How does a binder get a grip on a stretch of beta sheet where aromatic rings lie among polar and charged side chains? The rings are better off out of water, while any polar group buried alongside them needs a new partner. That was the problem for a nanobody aimed at a dinitrogenase iron-molybdenum cofactor biosynthesis domain-containing protein from Dysgonomonas. All the structures and outcomes here were computed, and none was measured.

The target sequence was: MIKTIAIITDKGTPGKEIKENMQVNVFRLENDKVSGYESIKLRSSDTGSFSKLLKIKEISLIYIDSMGNELKRLLQILGIHVKCKEEWEGDEFIRKFVFNI

The starting nanobody was: EVQLLESGGGEVQPGGSLRLSCAASGFTISDYLMHWYRQAPGKQREWVSTIHKSGLTIYASSVKGRFTISRDNAKNTLYLQMSSLRAEDTAVYYCAKELSDAYYGTIELYWGQGTLVTVKP

Backbone model:
């Protein structure tokens, strides 16, 4: 089973809101194992462009420090789950793969 | 002129360790995402690990906990410390430099020539 997850970062730390020059760190998971990685730079803070990127890359889950409720609702309607920082406690992916010691 | 020169490959017993080096010239490695990839005989090239400009490191699940990517910015050199090696780690290992920031597409990479790692059965 292939699943695509992204982590949004700003200069190496989790991003707050969507802004130009943030990094979309795209992980390919095969049977829950990380098998691929690519990094994409956001060219703008435009939420339409951001949501389009997520759909084109078939991203089903994103991690970000914070995101406004309007964009979160839009992404949920599009079938994209958003986990903000308050939801990271106990999340095994965000702790094991991004902040691996 | 950009150059990536891998070294440190060789033959090793299962459970052994090797340290691969990738000497870079023509650019500063800390300014780019740097990667290790590998290609086993008859298989597609697969991603192994990445070190970000910030120093953040990321690993494929198949090597996490066994391999460590690092860099020495003063020597402009990328490393892959491999431990607990297994037969399935046998491959040609490549370091790779990101040519530019990717925008909505496939990452474009500059590849070294590779160094062979053979883990004996």
């Amino acid at each position: 089973m292939i699943k695509t997850i992204a982590i949004i970062t700003d200069k190496g730390t989790p991003g707050k809101e969507i802004k130009e020059n943030m990094q979309v760190n795209v992980f390919r998971l095969e049977n829950d194992k990380v098998s691929g990685y690519e990094s994409i730079k956001l060219r703008s803070s435009d939420t339409g462009s951001f949501s389009k990127l997520l759909k084109i890359k078939e991203i089903s889950l994103i991690y970000i420090d914070s995101m406004g409720n309007e964009l979160k609702r839009l992404l949920q309607i599009l079938g994209i789950h958003v986990k903000c920082k308050e939801e990271w406690e106990g999340d095994e992916f965000i702790r094991k793969f991004v902040f691996n010691i | 002129e950009v150059q990536l020169l891998e070294s440190g490959g060789g033959e090793v017993q299962p459970g052994g360790s090797l340290r691969l080096s990738c000497a870079a010239s023509g650019f500063t490695i800390s300014d780019y995402l740097m990667h290790w990839y590998r290609q086993a005989p008859g298989k597609q090239r697969e991603w192994v690990s990445t070190i970000h400009k910030s120093g953040l490191t990321i690993y494929a699940s198949s090597v996490k906990g066994r391999f460590t990517i690092s860099r020495d910015n003063a020597k402009n050199t990328l490393y892959l410390q491999m431990s607990s090696l297994r037969a399935e780690d046998t491959a040609v290992y490549y370091c790779a430099k990101e040519l530019s920031d990717a925008y909505y597409g496939t990452i474009e990479l500059y590849w070294g020539q590779g160094t062979l790692v053979t883990v004996k059965p």

Numbering ran sequentially along each chain, without an antibody scheme. At the outset, the binder's framework and CDR2 covered the target strand from K33 to Y37, while its CDR3 reached target E38, K41, R43 and L53. Each round began from the best design so far, which we will call the parent sequence.

## Round 1: S54T + D101S + Y103L

S54T + D101S + Y103L ranked about level with the parent sequence, which stayed in place. Binder S101 gave up the salt bridge to target K41 and made a backbone hydrogen bond to target R43. Binder L103 kept only its packing on R43. Elsewhere, binder A102 lost its backbone bond to K41, while binder K64 gained a bond to the backbone of target I101. Gains may have balanced losses.

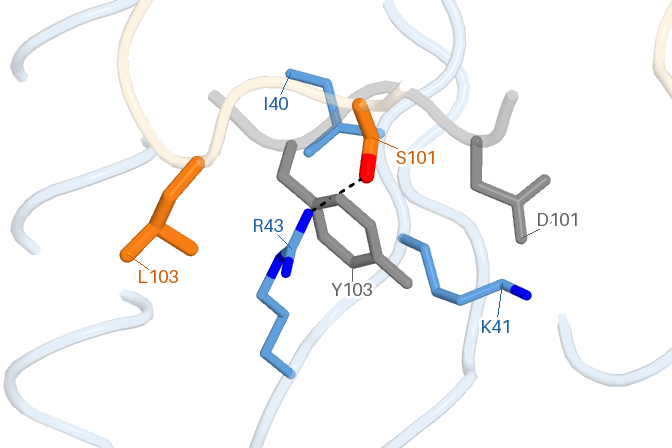
Y103L + D101S near target I40, K41 and R43, with old side chains in gray, new ones in orange and target residues in blue. Each close-up shows one of several predicted models, with close polar atoms joined by dashes; the description keeps to bonds found in a majority of the models.

## Round 2: S54Q + D101Q + G105A

S54Q + D101Q + G105A ranked far lower and was dropped. The model could not place this variant reliably. Binder S54 and G105 had only grazed the target, and round 1 had tolerated losing the D101 salt bridge, so the old contacts offered little explanation.

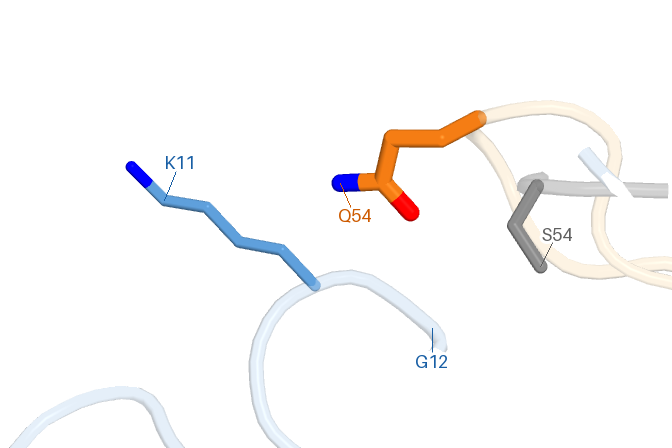
S54Q beside target K11 and G12.

## Round 3: L56D + E98D + Y103F

L56D + E98D + Y103F was predicted to impair binding severely and was discarded, with no dependable structure. Binder Y103 had rested against target K41 and R43, whereas L56 and E98 had made little contact. We could not single out a cause.

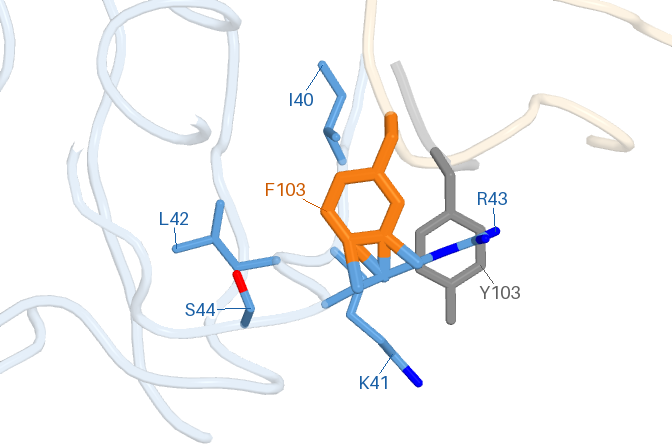
Y103F with the target stretch from I40 to S44.

## Round 4: T50I + L56I + Y103R

T50I + L56I + Y103R came out far behind in the prediction and was not kept. Its placement was uncertain. The binder lost a hydroxyl beside target Y37 and gained a positive charge near target K41 and R43, either of which might have contributed.

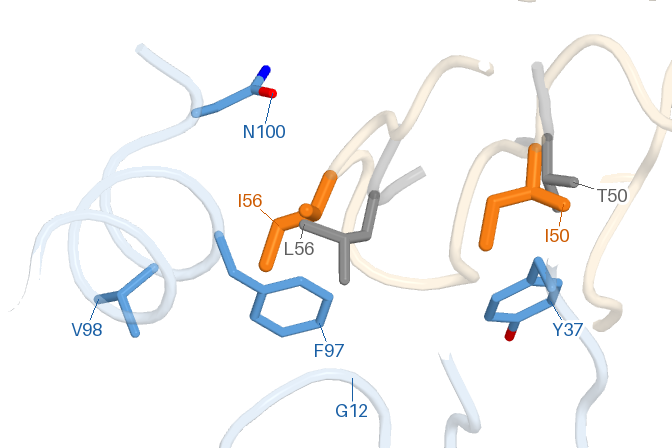
L56I + T50I among target Y37, F97, V98 and N100.

## Round 5: L33M + Y59T + Y104F

With L33M + Y59T + Y104F, the nanobody was much less likely to bind, by the model, so the parent sequence stood. Of these binder residues, only Y104 had made substantial contact, against target L53. Without a trustworthy new structure, the drop went unexplained.

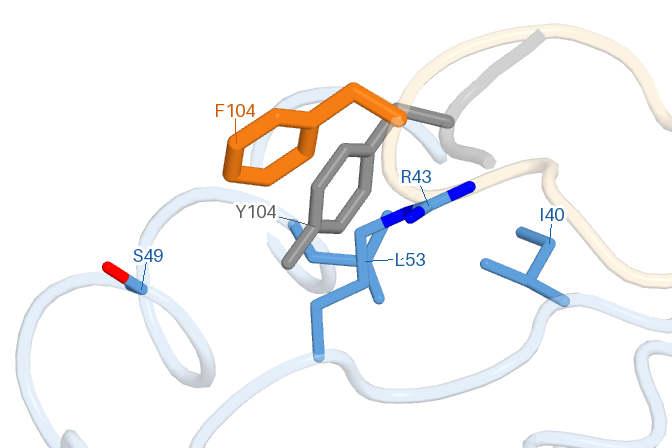
Y104F near target I40, R43, S49 and L53.

## Round 6: H52S + Y103S + I107D

H52S + Y103S + I107D ranked far lower and was set aside, with no clear binding arrangement. Binder H52 had hydrogen-bonded to target Y37, and binder I107 had lain against target E38. Perhaps serine was too short to keep that bond, or aspartate repelled the glutamate.

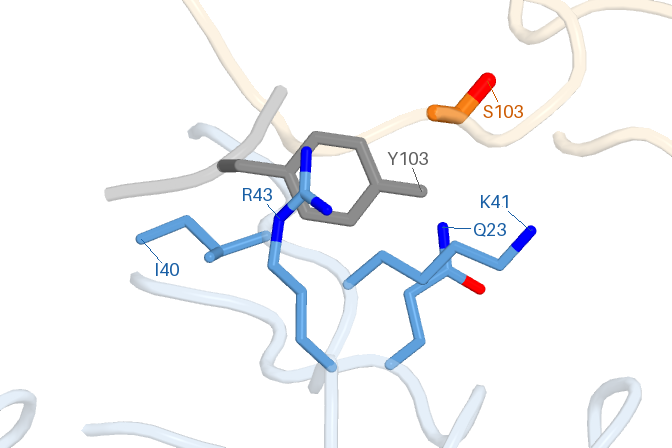
Y103S overlaid on the parent structure, near target Q23, I40, K41 and R43.

## Round 7: Y59D + A102Q + Y103W + I107R

The prediction put Y59D + A102Q + Y103W + I107R far behind, and it went no further. Binder A102 and Y103 had both met target K41, so larger side chains might have crowded the loop, though there was no reliable complex to check.

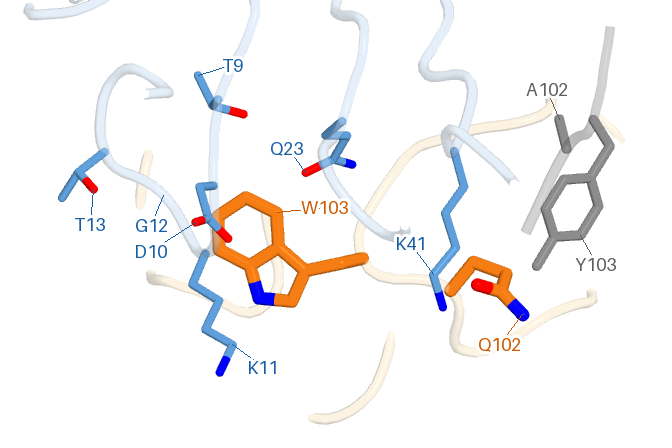
Y103W + A102Q overlaid on the parent structure, with target T9 to T13, Q23 and K41.

## Round 8: E98Y + D101W + A102W + G105N

E98Y + D101W + A102W + G105N was predicted to impair binding greatly and was rejected. The model found no convincing fit. Tryptophans replaced the binder residues that had held target K41 by a salt bridge and a backbone bond, plausibly adding too much bulk.

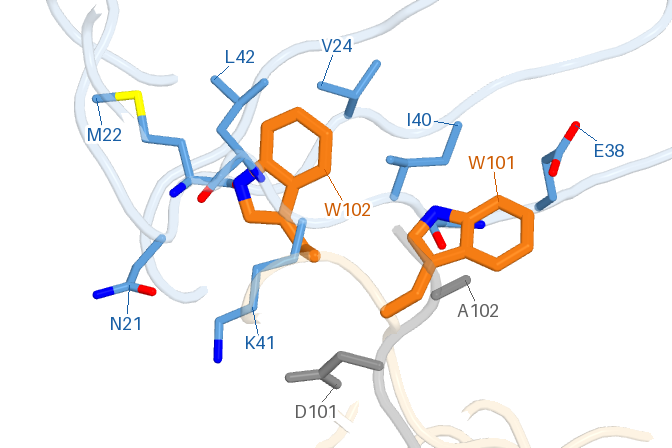
A102W + D101W overlaid on the parent structure, alongside target E38 to L42.

## Round 9: T50W

T50W alone ranked far lower, leaving the parent sequence unchanged. Here we could assign the effect to a single mutation. Binder T50 had sat against target Y37, and the tryptophan variant could not be placed with confidence. The large indole probably lacked room.

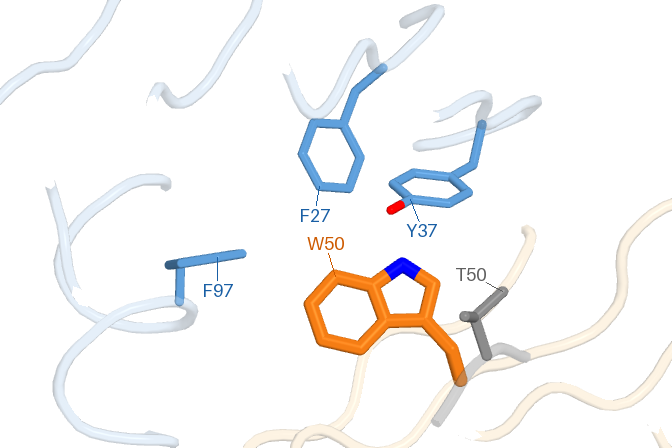
T50W beside target F27, Y37 and F97.

## Round 10: I107P

I107P was predicted to improve binding and entered the parent sequence. Proline lay against target E38, just as isoleucine had, while binder K64 gained a hydrogen bond to the backbone of target I101. Why would so little local change help? Proline restricts the backbone, so it may have steadied CDR3 in a useful shape.

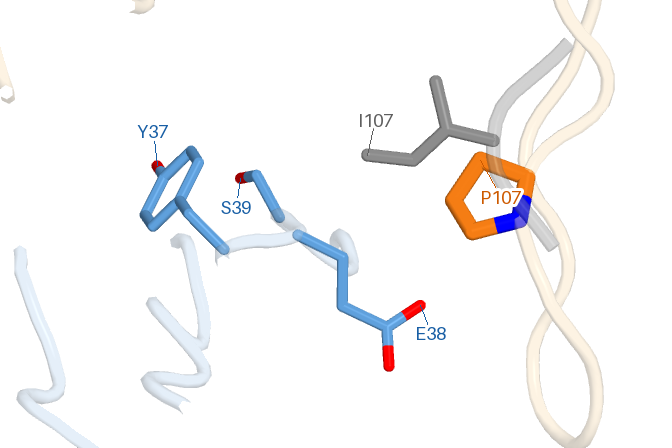
I107P next to target Y37, E38 and S39.

## Round 11: T50D + I58M + D101Y + Y103F

T50D + I58M + D101Y + Y103F fell far behind the new parent sequence in the prediction and was dropped. No credible complex emerged. Binder T50 and I58 had both covered target Y37, and burying a carboxylate there could have been costly. The CDR3 mutations might also have disturbed packing on target K41 and R43.

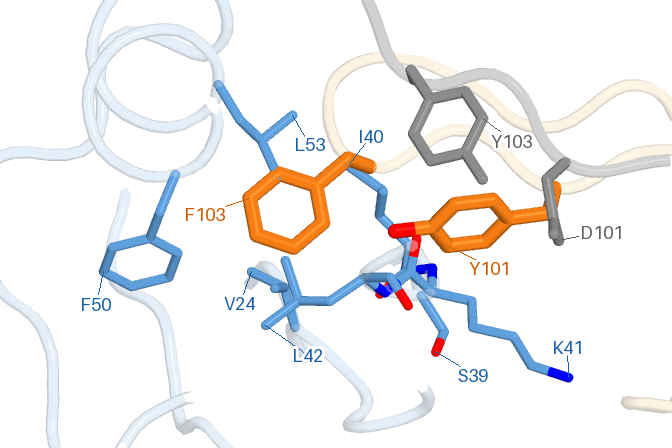
Y103F + D101Y overlaid on the parent structure, near target S39 to L42, F50 and L53.

## Round 12: Y103G

Y103G left the ranking essentially unchanged and was not adopted. The binder's tyrosine had leaned on target R43, whereas glycine only skimmed target I40, R43, L53 and K57. The ring therefore seemed dispensable in this background, a warning against blaming position 103 for the earlier drops.

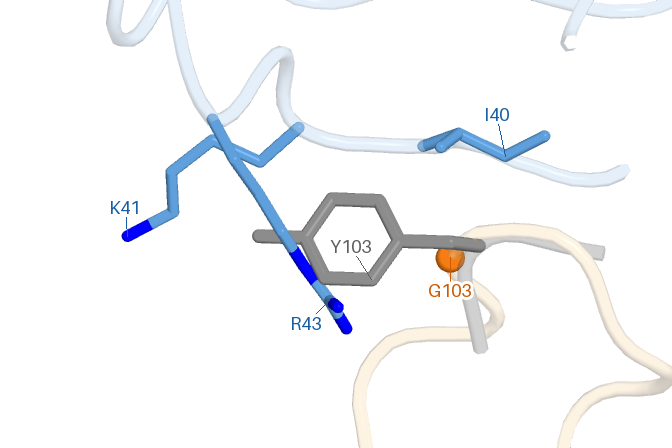
Y103G near target I40, K41 and R43.

## Round 13: H52Q + A102S + Y104G

H52Q + A102S + Y104G ranked higher, and all three mutations were carried forward. Binder Q52 kept the histidine's hydrogen bonds to target N25 and Y37. Binder G104 gave up the tyrosine's packing on target K52, L53 and I56, but both it and S102 now bonded backbone to backbone with target K41.

Binder Y103 also gained packing on target L42 and hydrogen bonds to target N21 and R43, while binder G105 lost its bond to target K57. The loop seemed to have traded the helix for the strand, although no one mutation could take the credit.

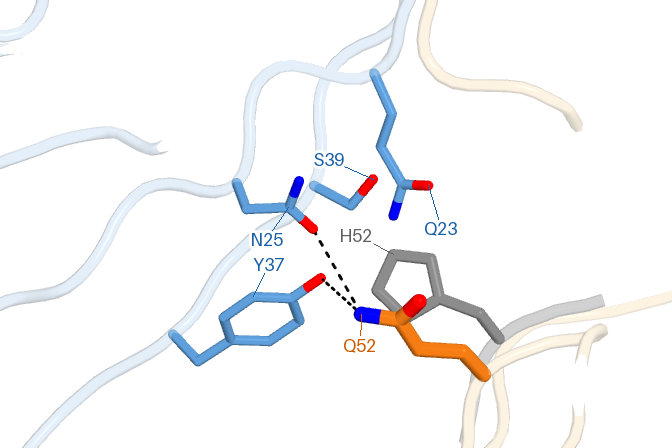
H52Q among target Q23, N25, Y37 and S39.

## Round 14: I58L + G104Y + E108V + L109Y

I58L + G104Y + E108V + L109Y was more likely to bind, by the model, and became the parent sequence. Binder L58 kept the packing on target F27 and Y37 and added F97. The restored binder Y104 lay against target R43 in place of glycine's backbone bond to K41, and binder Y103 lost its bond to R43.

Binder V108 had no lasting contact, Y109 just brushed target Y37, and binder L33 now settled against that ring. Fuller coverage of the aromatic patch may have helped, but the mutations were never separated.

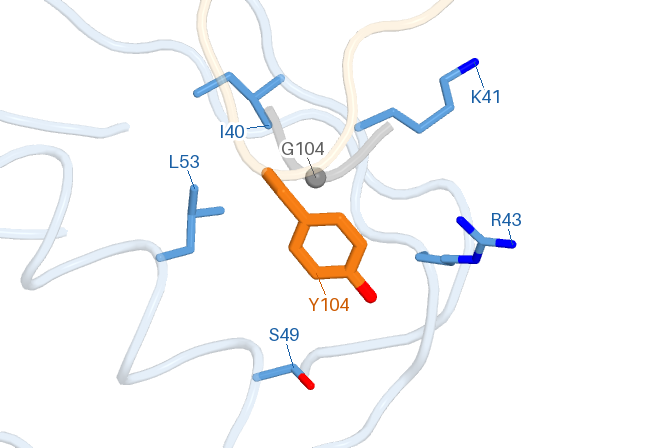
G104Y near target I40, K41, R43, S49 and L53.

## Round 15: T50V

T50V came out behind in the prediction and was not retained. Valine still met target Y37, but binder L33 lost its packing there, as did binder Y103 on target L42. Since valine is about the size of threonine, the hydroxyl may have mattered, though the contacts did not show how.

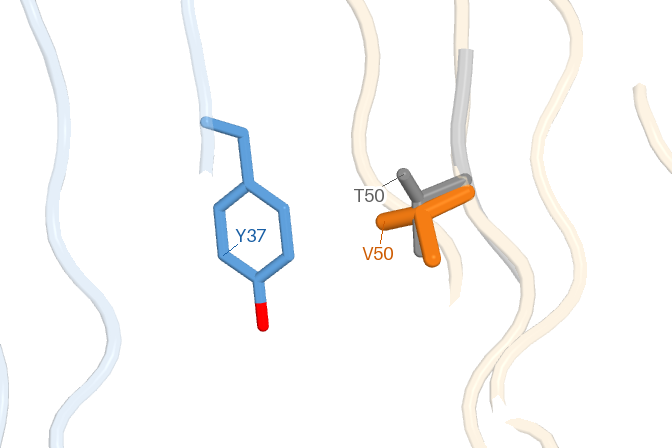
T50V beside target Y37.

## Round 16: L33N + L56K + Y104D

L33N + L56K + Y104D was predicted to make little difference, so the parent sequence stayed. Binder N33 lost the packing on target Y37, and binder D104 hardly reached target R43. Binder K56 kept the leucine's contact with target F97, lost that with N100, and hydrogen-bonded to the F97 backbone, perhaps offsetting the losses.

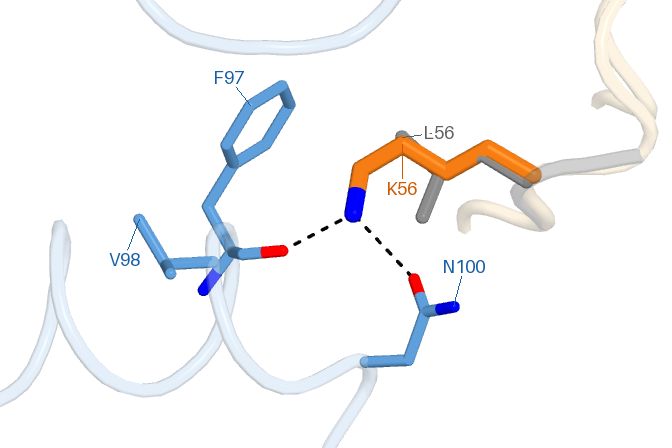
L56K with target F97, V98 and N100.

## Round 17: Q52F

Q52F made binding far less likely, by the model, and was discarded without a reliable structure. The binder's glutamine had hydrogen-bonded to target N25 and Y37. A phenyl ring cannot replace those bonds, and its bulk may have added to the cost.

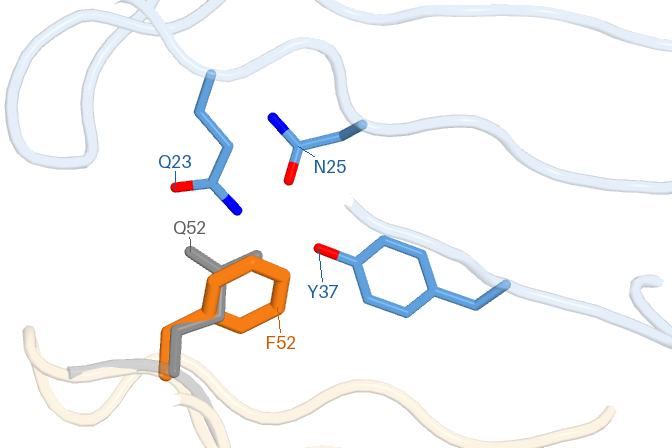
Q52F overlaid on the parent structure, near target Q23, N25 and Y37.

## Round 18: Y59W + E98A + Y104F

Y59W + E98A + Y104F ranked far lower and was not kept. Its position on the target was unresolved. Binder Y104 had rested on target R43, but round 16 had tolerated losing that packing, and binder Y59 and E98 scarcely met the target. The contacts did not account for this result.

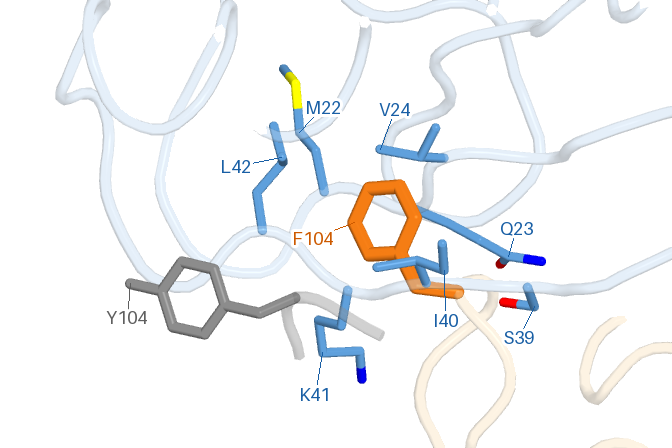
Y104F overlaid on the parent structure, with target M22 to V24 and S39 to L42.

## What the predictions favored

The best design came from round 14 and ranked far above the start, with a confidently predicted interface. It carried H52Q + I58L + A102S + I107P + E108V + L109Y, position 104 having returned to tyrosine.

Its sequence was: EVQLLESGGGEVQPGGSLRLSCAASGFTISDYLMHWYRQAPGKQREWVSTIQKSGLTLYASSVKGRFTISRDNAKNTLYLQMSSLRAEDTAVYYCAKELSDSYYGTPVYYWGQGTLVTVKP

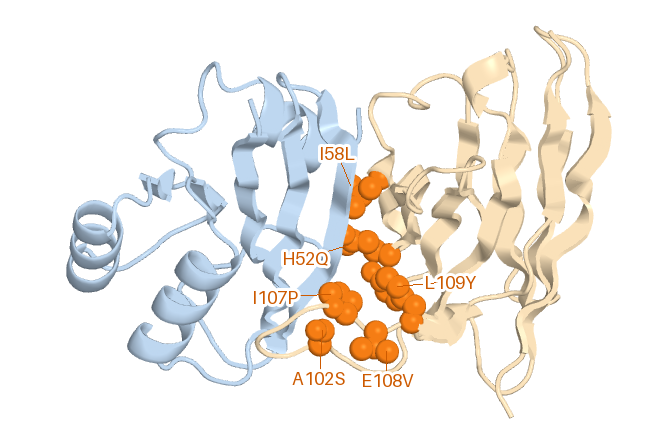
The whole final complex, with the target in pale blue, the binder in pale orange and side chains that differ from the start as orange spheres.

So what did this target want? The predictions favored enclosing target Y37 with binder L33, H35, W47, T50 and L58, the last also reaching target F27 and F97. Position 50 did best as a small, polar threonine, and position 52 as a hydrogen-bonding residue, glutamine or histidine, able to reach target N25 and Y37. From the framework, binder S61 and K64 held the target backbone at V34 and I101.

In CDR3, the predictions favored proline at 107 against target E38. Binder D101 and S102 held target K41 through a salt bridge and a backbone bond, and tyrosines at 103 and 104 covered target R43, although some variants held their rank without the salt bridge or one of these rings.

The clearest things to avoid were tryptophan or valine at binder position 50 and phenylalanine at 52. More tentatively, since these mutations came only in groups, the predictions favored keeping binder Y59 and E98 and not crowding CDR3 with tryptophans.